Researcher: The target is the head-tail adaptor protein from Herpetosiphon: MMAIDAHFNHRCEVQRAETTQDDYNTDILTWKTHLTDVACRLVIKEERVQRTDDAERAVITTYALMVRAGTDIQHGDRIVNLVIDGVATTGGYRIDQIKPRRAASQRHITCTVEYFHDRS

The starting binder is this nanobody: QVQLVESGGGLVQAGGSLRLSCAASGSISHIYLWGWYRQAPGKQREVVATSLSPDDTNYADSVKGRFTISRDNDKNTVDLQMNNLKPEDTADYYCRAIAATGSSDFESYWGQGTQVTVSS

Co-folded model of the target and the binder:
């Protein structure tokens, strides 16, 4: 746990979609706080250069999020209010795929995540 | 833009069956919820069936055991199989999709509706 704790120096909030009904009995989805103050580590997984139709280069960045084993996260959850090195960040990350643990002794979970911007 | 188009409505005798289909077109994002809703003349719209995943479905009590919602992620469609139809099932039926695009907010899309009439 000591070495895992030293790597997990980012903090975040996990939100999960919940179904409610409006005044017309129509289902709506809202983001609800599921976990707070989660120790995590956001890392760049891969960067690829892609040419666009107008010959410009675009960098495609993929991200991974590491959390402690036993953290209750699932596909479709989102990560918000991420703090890196004491600095609040903007936007967030949707959990796309949760990698299976290779062994029960593995003390972390790695997820692929997709960045999203705050709404302007 | 996502557009939803229903099909499969019509006139059927009590005890009969119909299969409604709904197809999403346009730029498709991650769809969190598919739903079928209905509205009879002079009545409030009501939920018929929803699907958060193939294994997480909900039905109105009045249709349980008779209606089955199913989705096809490859075709971006949702269907409603309606069996043992009763005159009280007569209504306009609407499909709905809830998605989160590149922003943090959920967006809801509705179809234009398809009429189902069940004669006694």
């Amino acid at each position: 746990m000591m070495a895992i704790d030293a790597h997990f120096n980012h903090r975040c909030e996990v939100q999960r979609a919940e179904t409610t009904q409006d005044d017309y009995n129509t289902d709506i989805l809202t983001w609800k706080t599921h976990l707070t103050d989660v120790a995590c580590r956001l890392v760049i997984k891969e960067e690829r250069v892609q040419r666009t139709d107008d010959a410009e280069r675009a960098v495609i960045t993929t991200y991974a999020l590491m959390v402690r084993a036993g953290t209750d996260i699932q596909h479709g959850d989102r990560i918000v209010n991420l703090v890196i090195d004491g600095v609040a960040t903007t936007g967030g990350y949707r959990i796309d795929q949760i990698k299976p643990r290779r062994a029960a002794s593995q003390r972390h979970i790695t997820c692929t995540v997709e960045y999203f911007h705050d709404r302007s | 833009q996502v557009q939803l188009v229903e099909s499969g409505g019509g006139l059927v005798q009590a005890g009969g069956s119909l299969r409604l289909s709904c197809a999403a077109s346009g730029s498709i994002s991650h769809i969190y919820l598919w739903g079928w809703y209905r509205q009879a003349p002079g009545k409030q719209r009501e939920v018929v069936a929803t699907s958060l995943s193939p294994d997480d479905t909900n039905y109105a009590d009045s249709v349980k055991g008779r209606f089955t919602i199913s989705r096809d992620n490859d075709k971006n469609t949702v269907d409603l199989q309606m069996n043992n139809l009763k005159p009280e099932d007569t209504a306009d039926y609407y499909c709905r999709a809830i998605a989160a695009t590149g922003s943090s907010d959920f967006e809801s899309y509705w179809g234009q509706g398809t009429q189902v009439t069940v004669s006694s």

Modeller: All structures and binding outcomes here are computed, not measured.

Researcher: The first trial is T101R+S104N+F106L. Binder T101 has no steady contact, S104 hydrogen-bonds through its backbone to target W31 and R78, and F106 lies against target A17, L29, T30 and W31. What happens?

Modeller: Computed binding drops sharply, leaving no reliable pose. Losing the aromatic ring is a plausible cause, though the mutations cannot be separated.

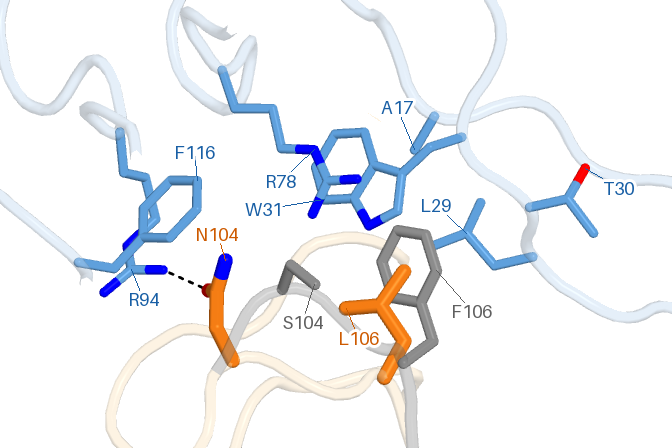
S104N+F106L near target L29, W31 and R78, with old side chains gray, new ones orange and target residues blue. Each close-up shows one of several predicted models, with close polar atoms joined by dashes; some don't hold up in repeat predictions, and the text doesn't count them.

Researcher: And L52W+F106I? Binder L52 grazes target T19 and L29, while F106 covers the W31 patch.

Modeller: It ranks far worse and cannot be placed confidently. Isoleucine is hydrophobic but may be a poor substitute for a flat ring.

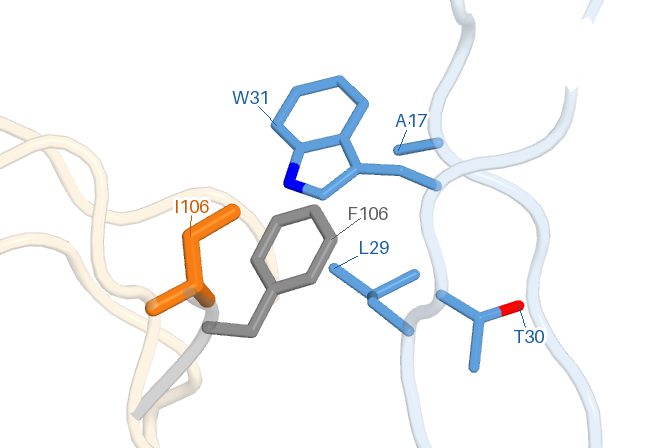
F106I, overlaid on the earlier pose, beside target A17, L29, T30 and W31.

Researcher: What about H30F+G102Q? Binder H30 rests on target H75, and G102 skims target F116.

Modeller: This comes out ahead in the prediction and becomes the working design. F30 reaches both H75 and G76 of the target, Q102 makes only glancing contact, and binder S104 adds a hydrogen bond to target R78. The less polar ring may pack better.

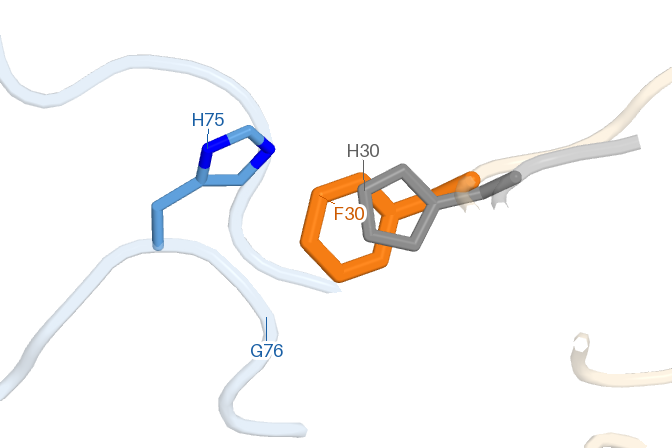
H30F beside target H75 and G76.

Researcher: Next is P54Y+S103H. Binder P54 has no stable partner, and S103 touches target R119.

Modeller: Predicted binding is improved, so both mutations stay. H103 keeps that contact and hydrogen-bonds to the target's H117 backbone. Its longer polar side chain probably explains the gain, since Y54 makes no steady contact here.

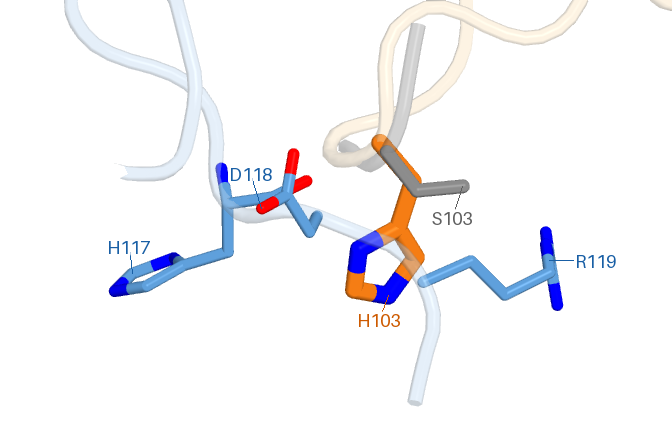
S103H beside target H117, D118 and R119.

Researcher: How does D56S+A100F fare? Neither original residue consistently touches the target.

Modeller: It is predicted to bind much more weakly. F100 meets target W31, R94 and F116, but binder H103 loses its bond to target H117. The ring might disturb CDR3 in this setting, although the contacts hardly explain so large a fall.

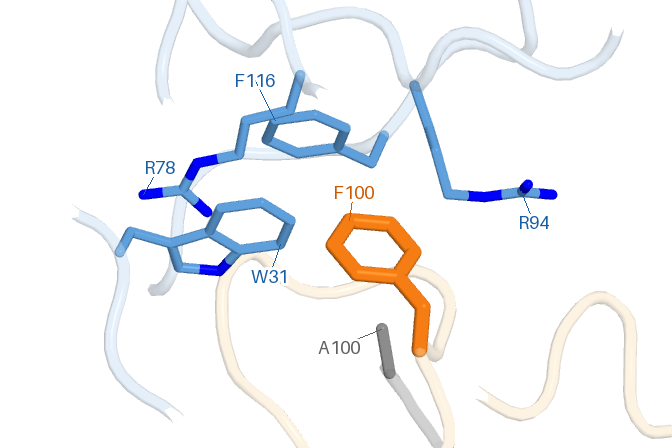
A100F among target W31, R78, R94 and F116.

Researcher: And T57I+H103G? Binder T57 has no steady contact, while H103 engages target H117 and R119.

Modeller: That ranks worse. G103 only brushes the target, suggesting that histidine's hydrogen bond and packing are useful.

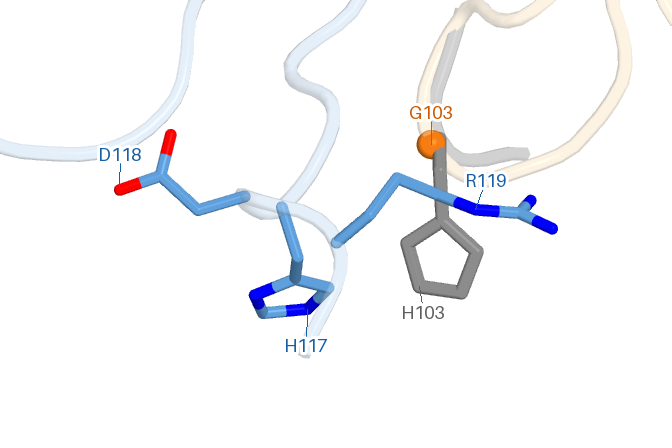
H103G near target H117, D118 and R119.

Researcher: In L52G+D105S, binder L52 starts against target T19, and D105 forms a salt bridge with target R119. What follows?

Modeller: Computed binding goes down steeply, with no dependable pose. Lost charge pairing, lost leucine packing or both could be responsible.

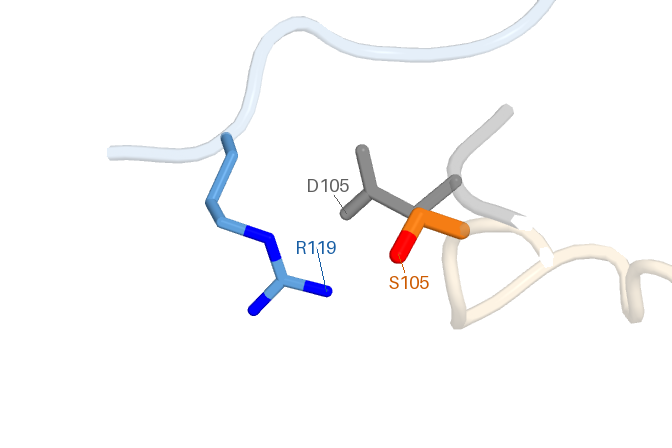
D105S, overlaid on the earlier pose, near target R119.

Researcher: What of R96S+F106L? Binder R96 hydrogen-bonds to the target's D27 backbone, and F106 sits on the W31 patch.

Modeller: The variant falls far behind in the prediction, and its placement is uncertain. Serine is probably too short for arginine's bond, and the ring is missing again.

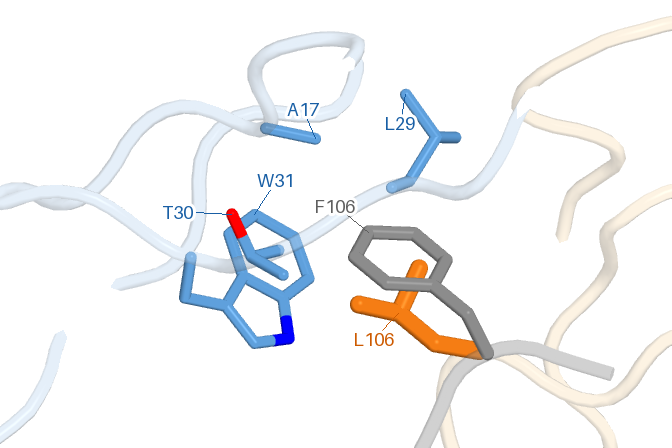
F106L beside target A17, L29, T30 and W31.

Researcher: Then Y32F+I98L? Binder Y32 contacts target A17, L29 and W31 and hydrogen-bonds to the G76 backbone. I98 also touches target L29.

Modeller: Predicted binding is greatly reduced, and no trustworthy pose emerges. These conservative mutations remove a hydroxyl and move a branch point, either of which could matter in a close fit.

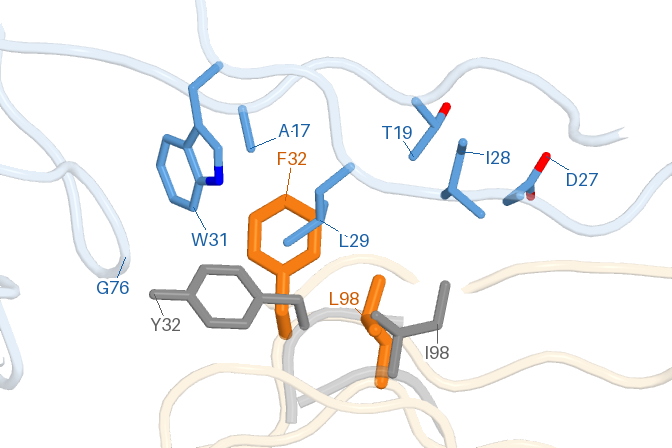
Y32F+I98L around target L29, W31 and G76.

Researcher: How about L52Y+A100F+S104G? Binder L52 touches target T19, and A100 lacks a steady partner. S104 bonds to target W31 and R78 and lies against R78 and F116.

Modeller: It is predicted to bind more tightly, and all three enter the working design. Y52 hydrogen-bonds to target D27, F100 contacts target W31, R94 and F116, and G104 keeps the backbone bonds. Since F100 has the same partners in the far weaker D56S+A100F, glycine may make room for it, or Y52 may supply the gain.

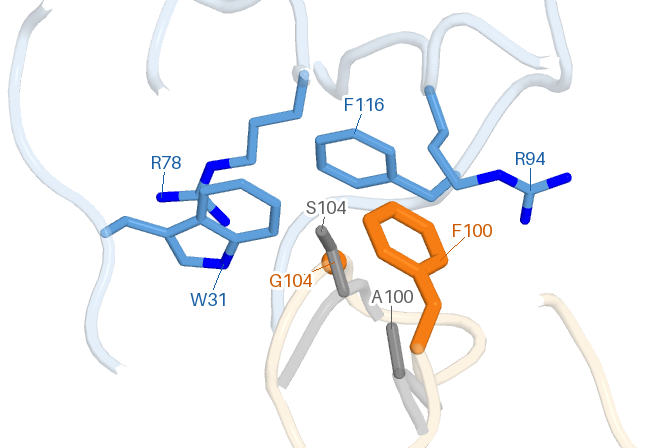
S104G+A100F among target W31, R78, R94 and F116.

Researcher: Next, I98T+F106G. Both original residues touch target L29, and F106 also meets A17, T30 and W31. The result?

Modeller: It ranks far worse, without a credible pose. Stripping away so much nonpolar surface probably leaves that patch uncovered.

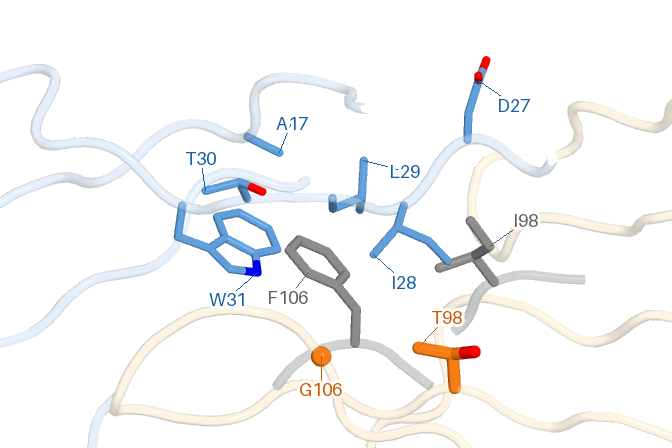
F106G+I98T near target A17, L29 and W31.

Researcher: And T50K+I98H+H103E? Binder T50 grazes target D27, and I98 touches target L29. H103 now bonds to the target's D118 backbone and leans on R119.

Modeller: Computed binding falls a long way. The pose shifts, with K50 on target T26 and H98 on I28, while E103 touches R119 without a salt bridge. Polar histidine may suit target L29 poorly.

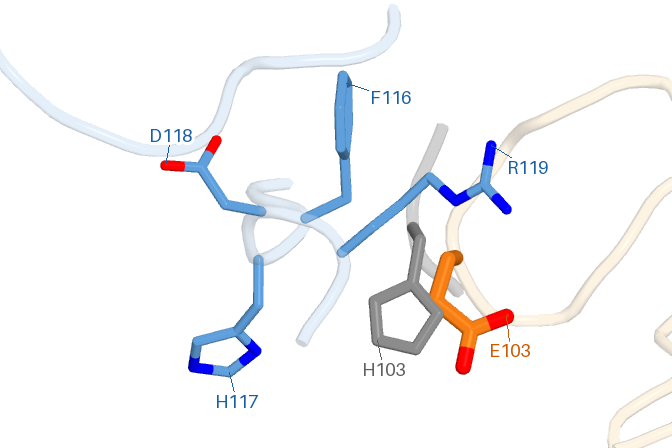
H103E near target H117, D118 and R119.

Researcher: What does Y32P+L33Q+G104E do? Binder Y32 spans target A17, L29, W31 and G76, L33 rests on target D27, and G104 bonds to target W31 and R78.

Modeller: It comes out far behind in the prediction. Q33 bonds to the target backbone and E104 forms a salt bridge with target R94, but the binder shifts and P32 keeps only L29. New polar contacts apparently cannot replace the tyrosine.

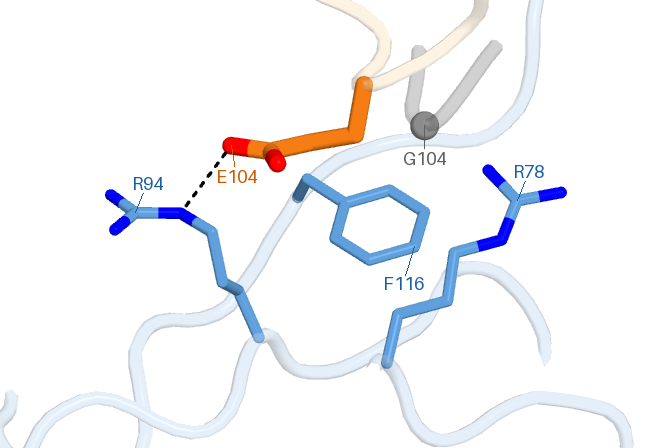
G104E beside target R78, R94 and F116.

Researcher: Consider F30H+G104Y. Binder F30 covers target H75, G76 and R94, and G104 has its backbone bonds to target W31 and R78.

Modeller: Predicted binding is reduced. H30 bonds to R94 but leaves H75 and G76. Y104 gains packing around target F116 yet loses the W31 bond. Either loss could outweigh the additions.

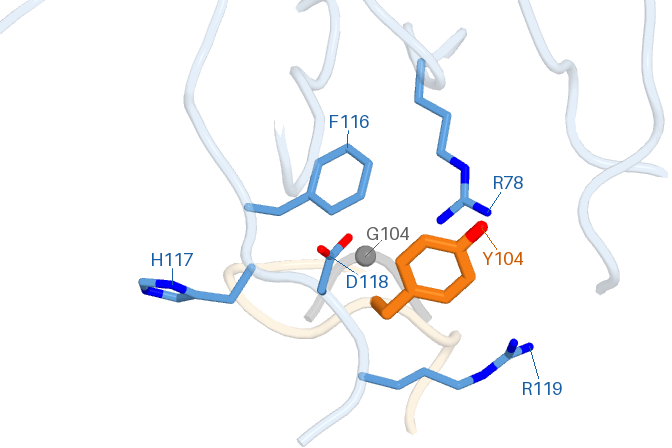
G104Y among target R78, F116, D118 and R119.

Researcher: And Y32T+H103S? Binder Y32 links the target's W31 patch to G76, while H103 engages target D118 and R119.

Modeller: This ranks much worse. T32 reaches only target L29, and S103 makes just faint contact. Both seem too short for the gaps they face.

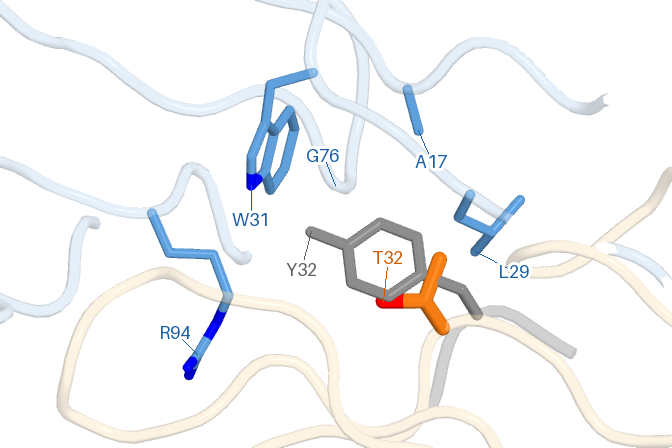
Y32T near target A17, L29, W31 and G76.

Researcher: What about Y32F+F106M? Both original rings contact target A17, L29 and W31, and Y32 bonds to target G76.

Modeller: It is predicted to bind far more weakly, with no settled pose. Hydrophobicity alone appears insufficient here.

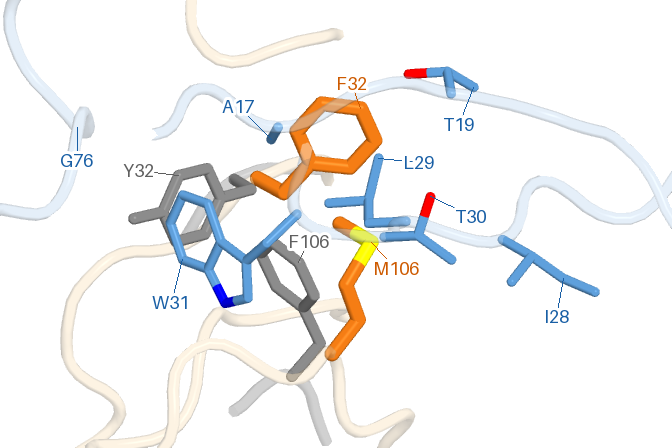
Y32F+F106M, overlaid on the earlier pose, near target L29, W31 and G76.

Researcher: Then Y52K+F106S? Binder Y52 bonds to target D27, and F106 covers the W31 patch.

Modeller: Computed binding goes down heavily. No reliable pose shows whether lysine pairs with D27, and small, polar serine is unlikely to replace the ring.

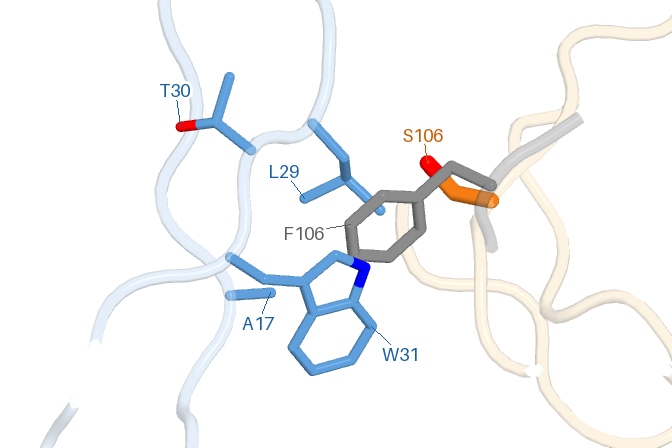
F106S beside target A17, L29, T30 and W31.

Researcher: And L33I+D105E? Binder L33 touches target D27, and D105 pairs with target R119.

Modeller: Predicted binding is essentially unchanged, so the working design stays. I33 adds target L29, and E105 moves the salt bridge to target R78, while binder F30 and Y37 lose some packing. The changes may cancel.

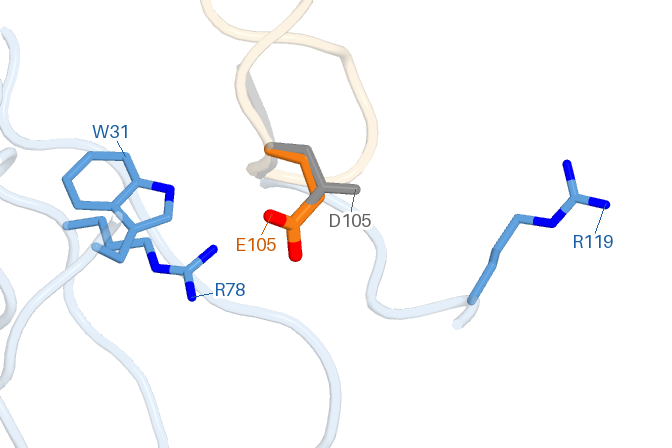
D105E near target W31, R78 and R119.

Researcher: Which design is best overall?

Modeller: The one carrying H30F+L52Y+P54Y+A100F+G102Q+S103H+S104G ranks far better than the start and has a confidently predicted interface: QVQLVESGGGLVQAGGSLRLSCAASGSISFIYLWGWYRQAPGKQREVVATSYSYDDTNYADSVKGRFTISRDNDKNTVDLQMNNLKPEDTADYYCRAIAFTQHGDFESYWGQGTQVTVSS

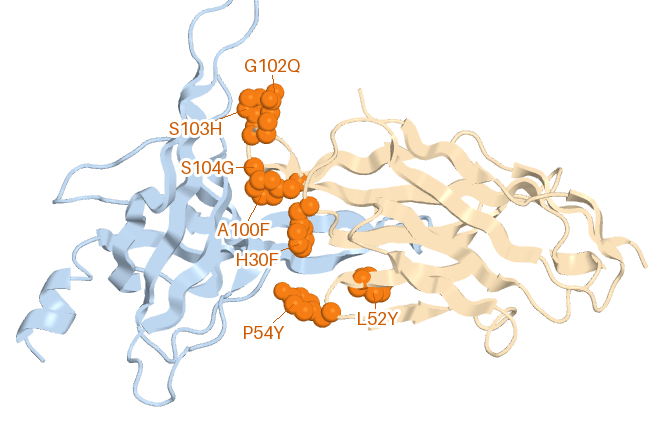
The final complex, with the target pale blue, the binder pale orange and side chains that differ from the start as orange spheres.

Researcher: What does this target want from a binder?

Modeller: The predictions favor aromatic cover over target A17, L29 and W31: phenylalanine at binder position 106 and tyrosine at 32, which also bonds to target G76, with nonpolar I98 alongside. Around them, binder F30 and Y54 meet target H75, R96 and Y52 hydrogen-bond to target D27, H103 reaches the backbone near target R119, and an acid at 105 pairs with a target arginine. F100 is favored in company with G104 and Y52.

They disfavor replacing Y32 or F106, shortening H103, or enlarging G104, even where new contacts appear. Because every trial combines mutations, each single-position preference remains an inference.